The binder, a nanobody, covers a surface of strands and adjoining loops on a Helicobacter outer membrane protein. All that is said here about structures and binding comes from computation, not measurement.

Target: MRISYKILPTSLLYFFIYIESSFAARPFNTDDANIVGKNQCQLETWIEAHKYQSSEIWALPSCNFFWDIEISLGGMMGLKTNSLQFQVKKLFVDTSKKGWGIGATIGNTYNYLDIKEHSNDIYFYIPATIELLDARFIWHINVGYNIQSFRDSIWTLGIGMEVALMSNNMYIVGEVYYVRFDPVIYQIGLRTWLIKDILQLDSTYGNNFYGKNHFVSLGFRILTEKLL

Starting binder: QVQLQESGGGLVQAGGSLRLSCAASGSLANFVMSGWYRQAPGKQRELVAAILRNGKVKYANSVKGRFTISRDNAANTVYLQMNSLKPEDTAVYYCNVYRYSGRKRKGSYWGQGTQVTVSS

The two are predicted to dock like this:
Amino acid sequence: MRISYKILPTSLLYFFIYIESSFAARPFNTDDANIVGKNQCQLETWIEAHKYQSSEIWALPSCNFFWDIEISLGGMMGLKTNSLQFQVKKLFVDTSKKGWGIGATIGNTYNYLDIKEHSNDIYFYIPATIELLDARFIWHINVGYNIQSFRDSIWTLGIGMEVALMSNNMYIVGEVYYVRFDPVIYQIGLRTWLIKDILQLDSTYGNNFYGKNHFVSLGFRILTEKLL
Amino acid sequence: QVQLQESGGGLVQAGGSLRLSCAASGSLANFVMSGWYRQAPGKQRELVAAILRNGKVKYANSVKGRFTISRDNAANTVYLQMNSLKPEDTAVYYCNVYRYSGRKRKGSYWGQGTQVTVSS
């Protein structure tokens, strides 16, 4: 399999038009309006270390084989709880074609609790992405709704931003994320390709706006070549 | 993004009672589970009691019939009523909550702990 984007000589506009895969998926809660390429998969994996809560290890493989639908099945391991997450994502407008995109996502998080009980969190959200200045500035907006086992429905709002540095290989990233009844959180960090369009590294610092629950994250995103 | 503050620990004679409180800075509406764990010196942290949002409760066998967990959603507080205390109940007691923080974030939050000492 060859990637032929390197054969586009002499046009800086072609370069800017074709660079659209650096979005707010990992490390954010605020998702982008993009999916994995057709017949490709990705793995997102990361560690979060918190000052006042248990650390978490996440792994979320995702694939797009049918109907341009991204399907994810992964989970989280924590100190006393584990989770399995299933998600389906589809785009209505493709960001790469118009400089903006919008989609829909539905998912389920199945939590295994220390007390030999379980819970379900059913969530959906509408991700939207807007690229400005030839993808130098990228904005993401999520509006969502969560139905959790044993609880009332909870709506969510996310706003993320990415600022491209040095030929779109590195990004400054930031988000503000709200879950109803919780303090608003923020993250800021860096994301870089270690191997362009294949292996991504990211790291963030986050807190709530009361300044009392610091956390850091470190993670990777790995993209496959076309599998089918 | 939740802060937990335990209170109500202290020194008590065997057969006595204490009530532990765990006040949360966020709403309990997002809690999947709230509970109490304890750790005696040289031992692993163990579950004492837990309450799910739907009201289902679980207790460690060693405390059934003596301890009662409850919650007050309006006060964002989880309580542990400890009766008929025994010297083996001596430990640091930790409040724990598990909650939804976002689709790619979960939250298992711990308090600082409160010492309970039961003298014979």

Numbering is sequential along each chain, without an antibody scheme. Replaced residues are the binder's, and the partners they touch are the target's.

## Candidate 1

Problem: The replacements are S27->Y, F31->E and R53->E. S27 rests against F181, F31 has no steady partner, and R53 contacts F150 and R151 and salt-bridges D152. Is this variant a weaker or stronger predicted partner?

Solution: Weaker, it appears, with no reliable pose. E53 may repel D152.

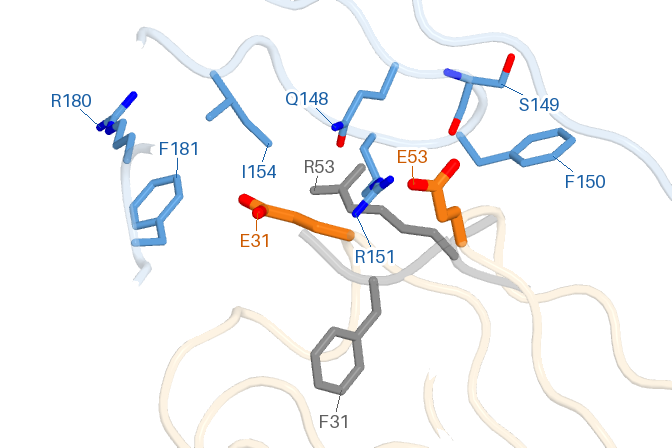
R53->E and F31->E overlaid on the earlier pose near F150, R151 and F181, with old side chains gray, new ones orange and target residues blue. These views use one predicted model apiece and draw its polar contacts as dashes; the text follows the consensus of the predictions, so the two can differ.

## Candidate 2

Problem: N30 hydrogen-bonds to R151, R180 and D182, V32 lies against L113 and R151, and R53 pairs with D152. Following N30->D, V32->I and R53->I, how does predicted binding compare with the running best?

Solution: It is worse, and the placement is uncertain. D30 could put like charge beside D182.

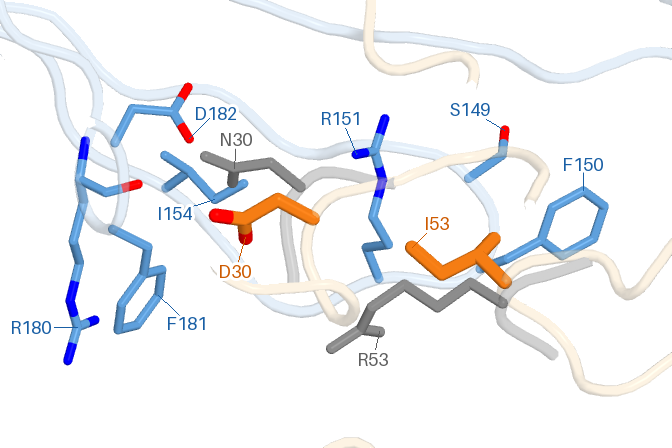
N30->D and R53->I overlaid on the earlier pose near F150, R151 and D182.

## Candidate 3

Problem: F31 lacks a steady contact, N54 grazes F150, and K104 salt-bridges E44 and lies against W46 and L60. What do F31->E, N54->I and K104->I do to predicted affinity?

Solution: They lower it, leaving no dependable pose. Losing the pairing with E44 may contribute.

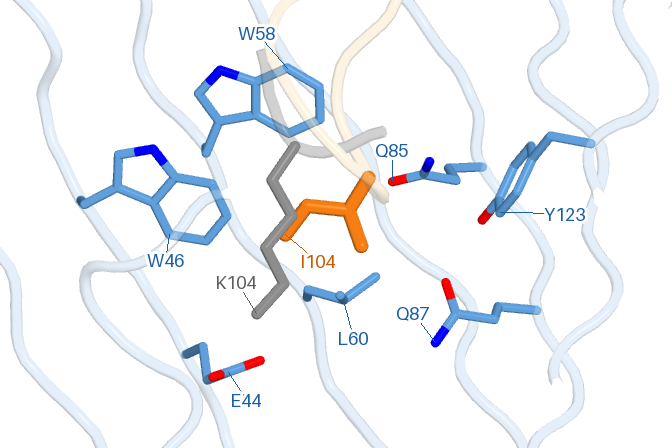
K104->I near E44, W46 and L60.

## Candidate 4

Problem: R99 and K104 form salt bridges with D182 and E44, respectively. Do R99->P and K104->H make a weaker or stronger predicted partner?

Solution: Weaker, with no settled pose. Both positive charges are probably gone, and proline may strain CDR3.

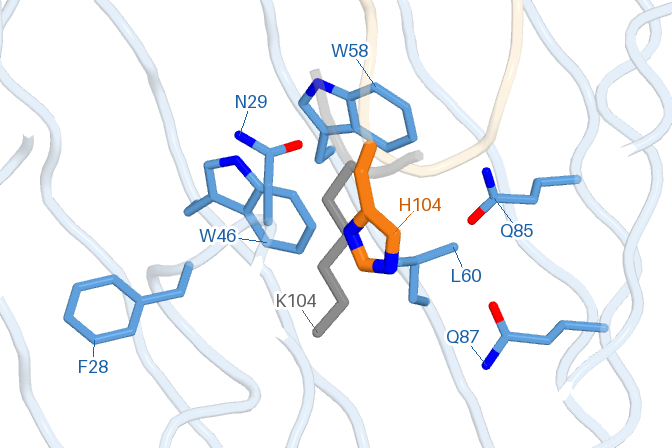
K104->H overlaid on the earlier pose near N29, W46 and L60.

## Candidate 5

Problem: R53 pairs with D152, Y100 rests on D121 and N146, and G107 brushes Q53. After R53->L, Y100->H and G107->R, how does modelled binding compare?

Solution: It is worse. Without a trustworthy pose, contacts cannot explain why.

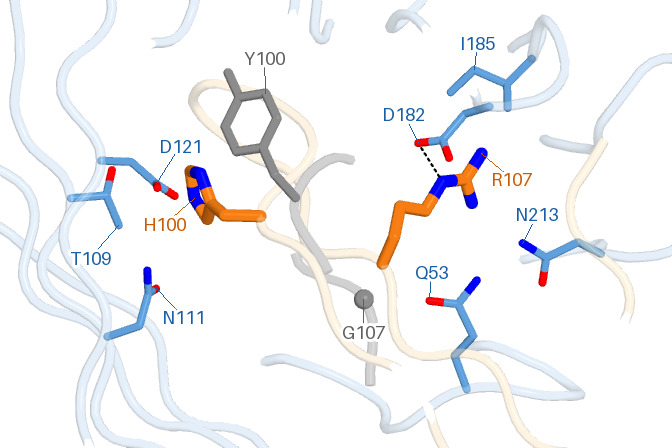
Y100->H and G107->R near Q53, N111 and D121.

## Candidate 6

Problem: A29 grazes I154, Y98 sits against T81, N111 and L113, and R99 pairs with D182. What do A29->V, Y98->N and R99->W do to expected affinity?

Solution: They reduce it, and no clear pose emerges. Losing the ring at 98 or the charge at 99 could be responsible.

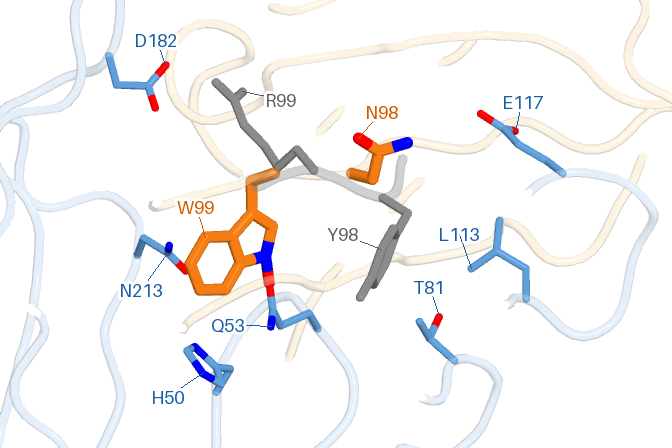
R99->W and Y98->N near T81, L113 and D182.

## Candidate 7

Problem: R103 salt-bridges D31 and lies along Y123 and Y125. K106 rests on E56, W58 and M76, and S108 bonds backbone to backbone with S54. Do R103->Y, K106->Q and S108->D make a weaker or stronger predicted partner?

Solution: Stronger, it appears, and all three carry forward. Y103 gives up the salt bridge but still meets both tyrosines, where a ring plausibly fits well. Q106 loses packing but keeps its backbone bonds, and D108 adds a hydrogen bond to S54. Individual credit is unclear.

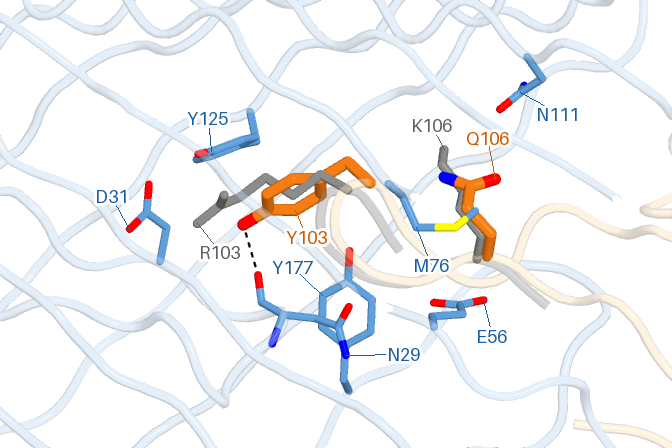
R103->Y and K106->Q near D31, E56 and Y125.

## Candidate 8

Problem: L52 lies against I115 and E117, and Y98 against T81, N111 and L113. Following L52->W and Y98->E, how does predicted binding compare with the running best?

Solution: It is far worse, with no credible pose. Tryptophan may be too bulky, and glutamate may bury a charge against L113.

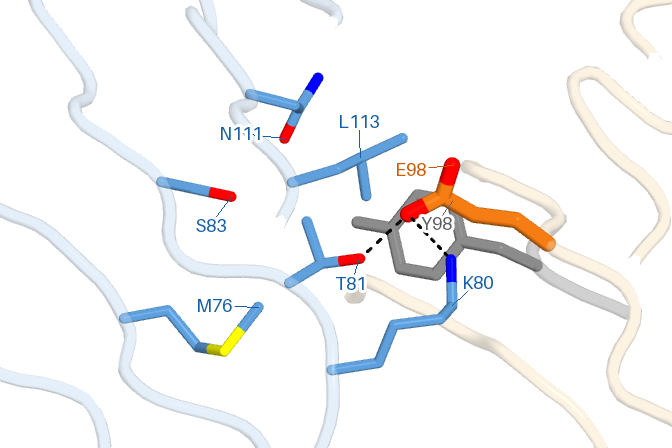
Y98->E near T81, N111 and L113.

## Candidate 9

Problem: K58 salt-bridges E117, and Y98 hydrogen-bonds to N111 while touching T81 and L113. What do K58->Y and Y98->F do to computed affinity?

Solution: They raise it, and both are kept. Y58 lies against I115 and hydrogen-bonds to E117. F98 retains the packing without the hydrogen bond, suggesting that the ring is what matters. Binder D108 also gains a salt bridge to K80.

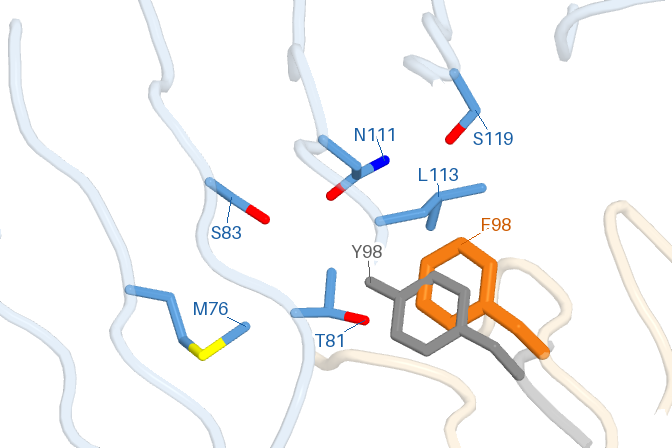
Y98->F near T81, N111 and L113.

## Candidate 10

Problem: R53 pairs with D152, and Y58 contacts I115 and E117. Do R53->Y and Y58->G make a weaker or stronger predicted partner?

Solution: Apparently neither, so the running best stands. Y53 settles against F150, while G58 hardly reaches I115. The effects may cancel, or neither old side chain may matter much.

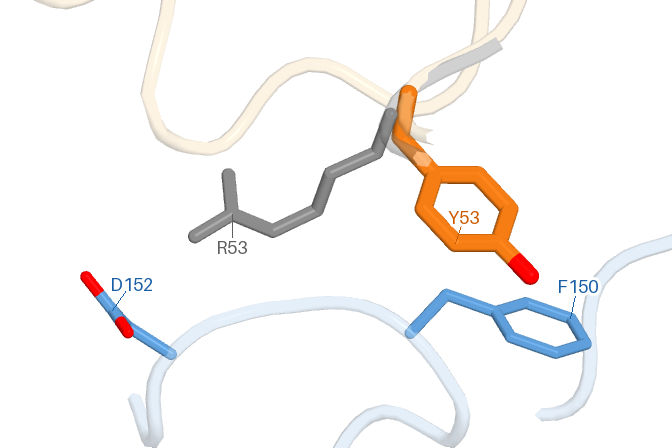
R53->Y near F150 and D152.

## Candidate 11

Problem: R53 pairs with D152, and F98 rests on T81, N111 and L113. After R53->I and F98->Y, how does modelled binding compare?

Solution: It is worse. I53 trades the salt bridge for contact with F150. Y98 loses N111 and binder M33 loses L113, so the hydroxyl may disturb local packing.

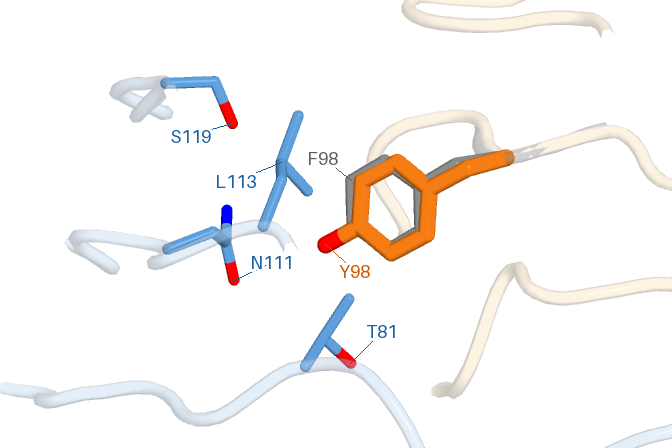
F98->Y near T81, N111 and L113.

## Candidate 12

Problem: L52 touches I115 and E117, and F98 touches T81, N111 and L113. What do L52->I and F98->Y do to predicted affinity?

Solution: They lower it. I52 keeps both partners and Y98 hydrogen-bonds to N111, but binder M33 again loses L113 and binder D108 loses its K80 salt bridge. The hydroxyl is the shared suspect, though it is not tested alone.

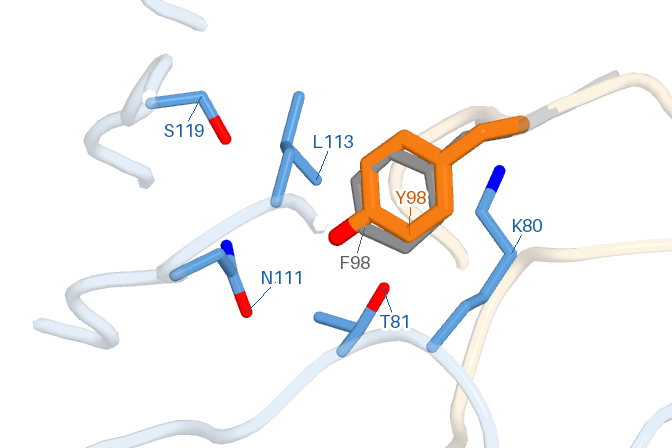
F98->Y near K80, N111 and L113.

## Candidate 13

Problem: Y100 rests on D121 and Q148, K104 engages E44 and W46, and G107 skims Q53. Do Y100->L, K104->G and G107->Y make a weaker or stronger predicted partner?

Solution: Much weaker. Y107 reaches Q53, but L100 and G104 make only glancing contact, probably leaving CDR3 poorly anchored.

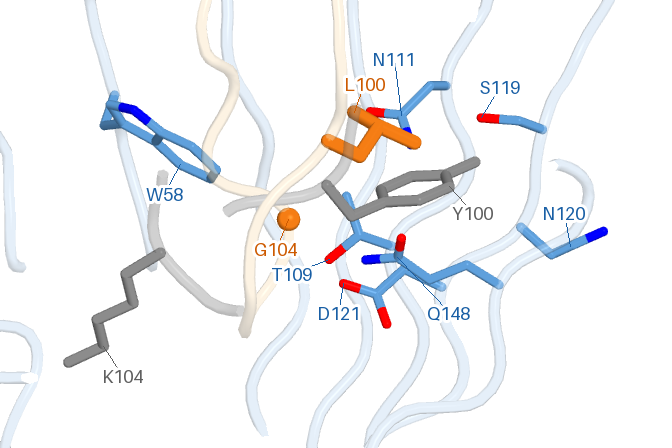
Y100->L and K104->G near W58, D121 and Q148.

## Candidate 14

Problem: F98 sits against T81, N111 and L113, while G102 grazes Y177 and G107 grazes Q53. Following F98->Y, G102->S and G107->E, how does expected binding compare with the running best?

Solution: It is far worse, and the pose shifts. Y98 hydrogen-bonds to T81, S102 gains no firm contact, and E107 touches Q53 but approaches D182. Charge repulsion or lost glycine flexibility may be at work.

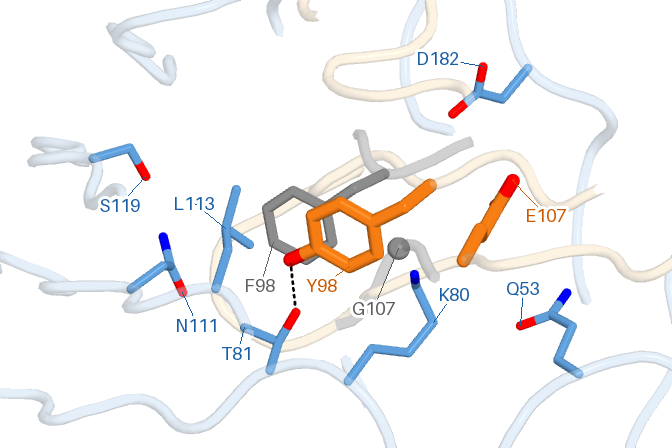
F98->Y and G107->E near Q53, T81 and D182.

## Candidate 15

Problem: N30 now only brushes Q148, D152 and F181, and Y100 rests on D121 and Q148. What do N30->R and Y100->D do to predicted affinity?

Solution: They raise it, and both are kept. R30 takes over the D152 salt bridge from binder R53, hydrogen-bonds to Q148 and lies against I154 and F181. D100 hydrogen-bonds to Q148 and S149, and the binder backbone at 101 and 102 gains bonds to N146 and D121. This network seems to outweigh the like charges of D100 and target D121.

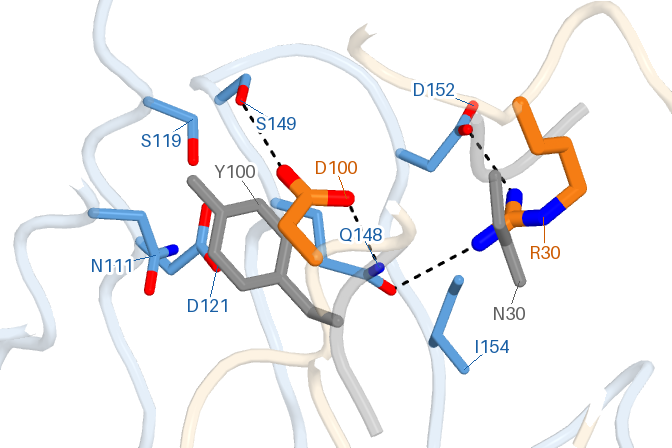
Y100->D and N30->R near D121, Q148 and D152.

## What the target wants

The best design is candidate 15: QVQLQESGGGLVQAGGSLRLSCAASGSLARFVMSGWYRQAPGKQRELVAAILRNGKVYYANSVKGRFTISRDNAANTVYLQMNSLKPEDTAVYYCNVFRDSGYKRQGDYWGQGTQVTVSS

It is predicted to bind far better than the start, with moderate confidence in its interface.

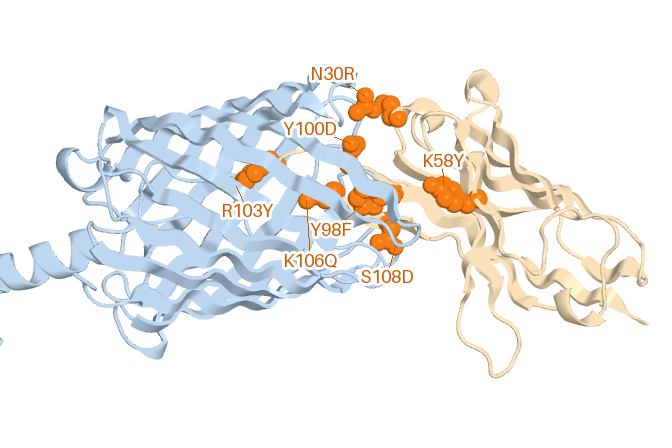
The whole final complex, with the target pale blue, the binder pale orange and the changed side chains as orange spheres.

The predictions favor a binder anchored mainly through CDR3, although every replacement is tested in combination. They favor phenylalanine at binder 98 against target L113, tyrosine at 103 against target Y123 and Y125, and a hydrogen-bonding aspartate at 100 by target Q148 and S149. Q106 and D108 hold the binder along target Q53 and S54.

Positive side chains suit binder 30, 99 and 105, facing target D152, D182 and E48. Leucine suits 52 against target I115, while 53 and 58 look more negotiable.

The predictions disfavor designs that put a hydroxyl, small polar group or acid at binder 98, or that replace R99, K104 or the glycines at 102 and 107.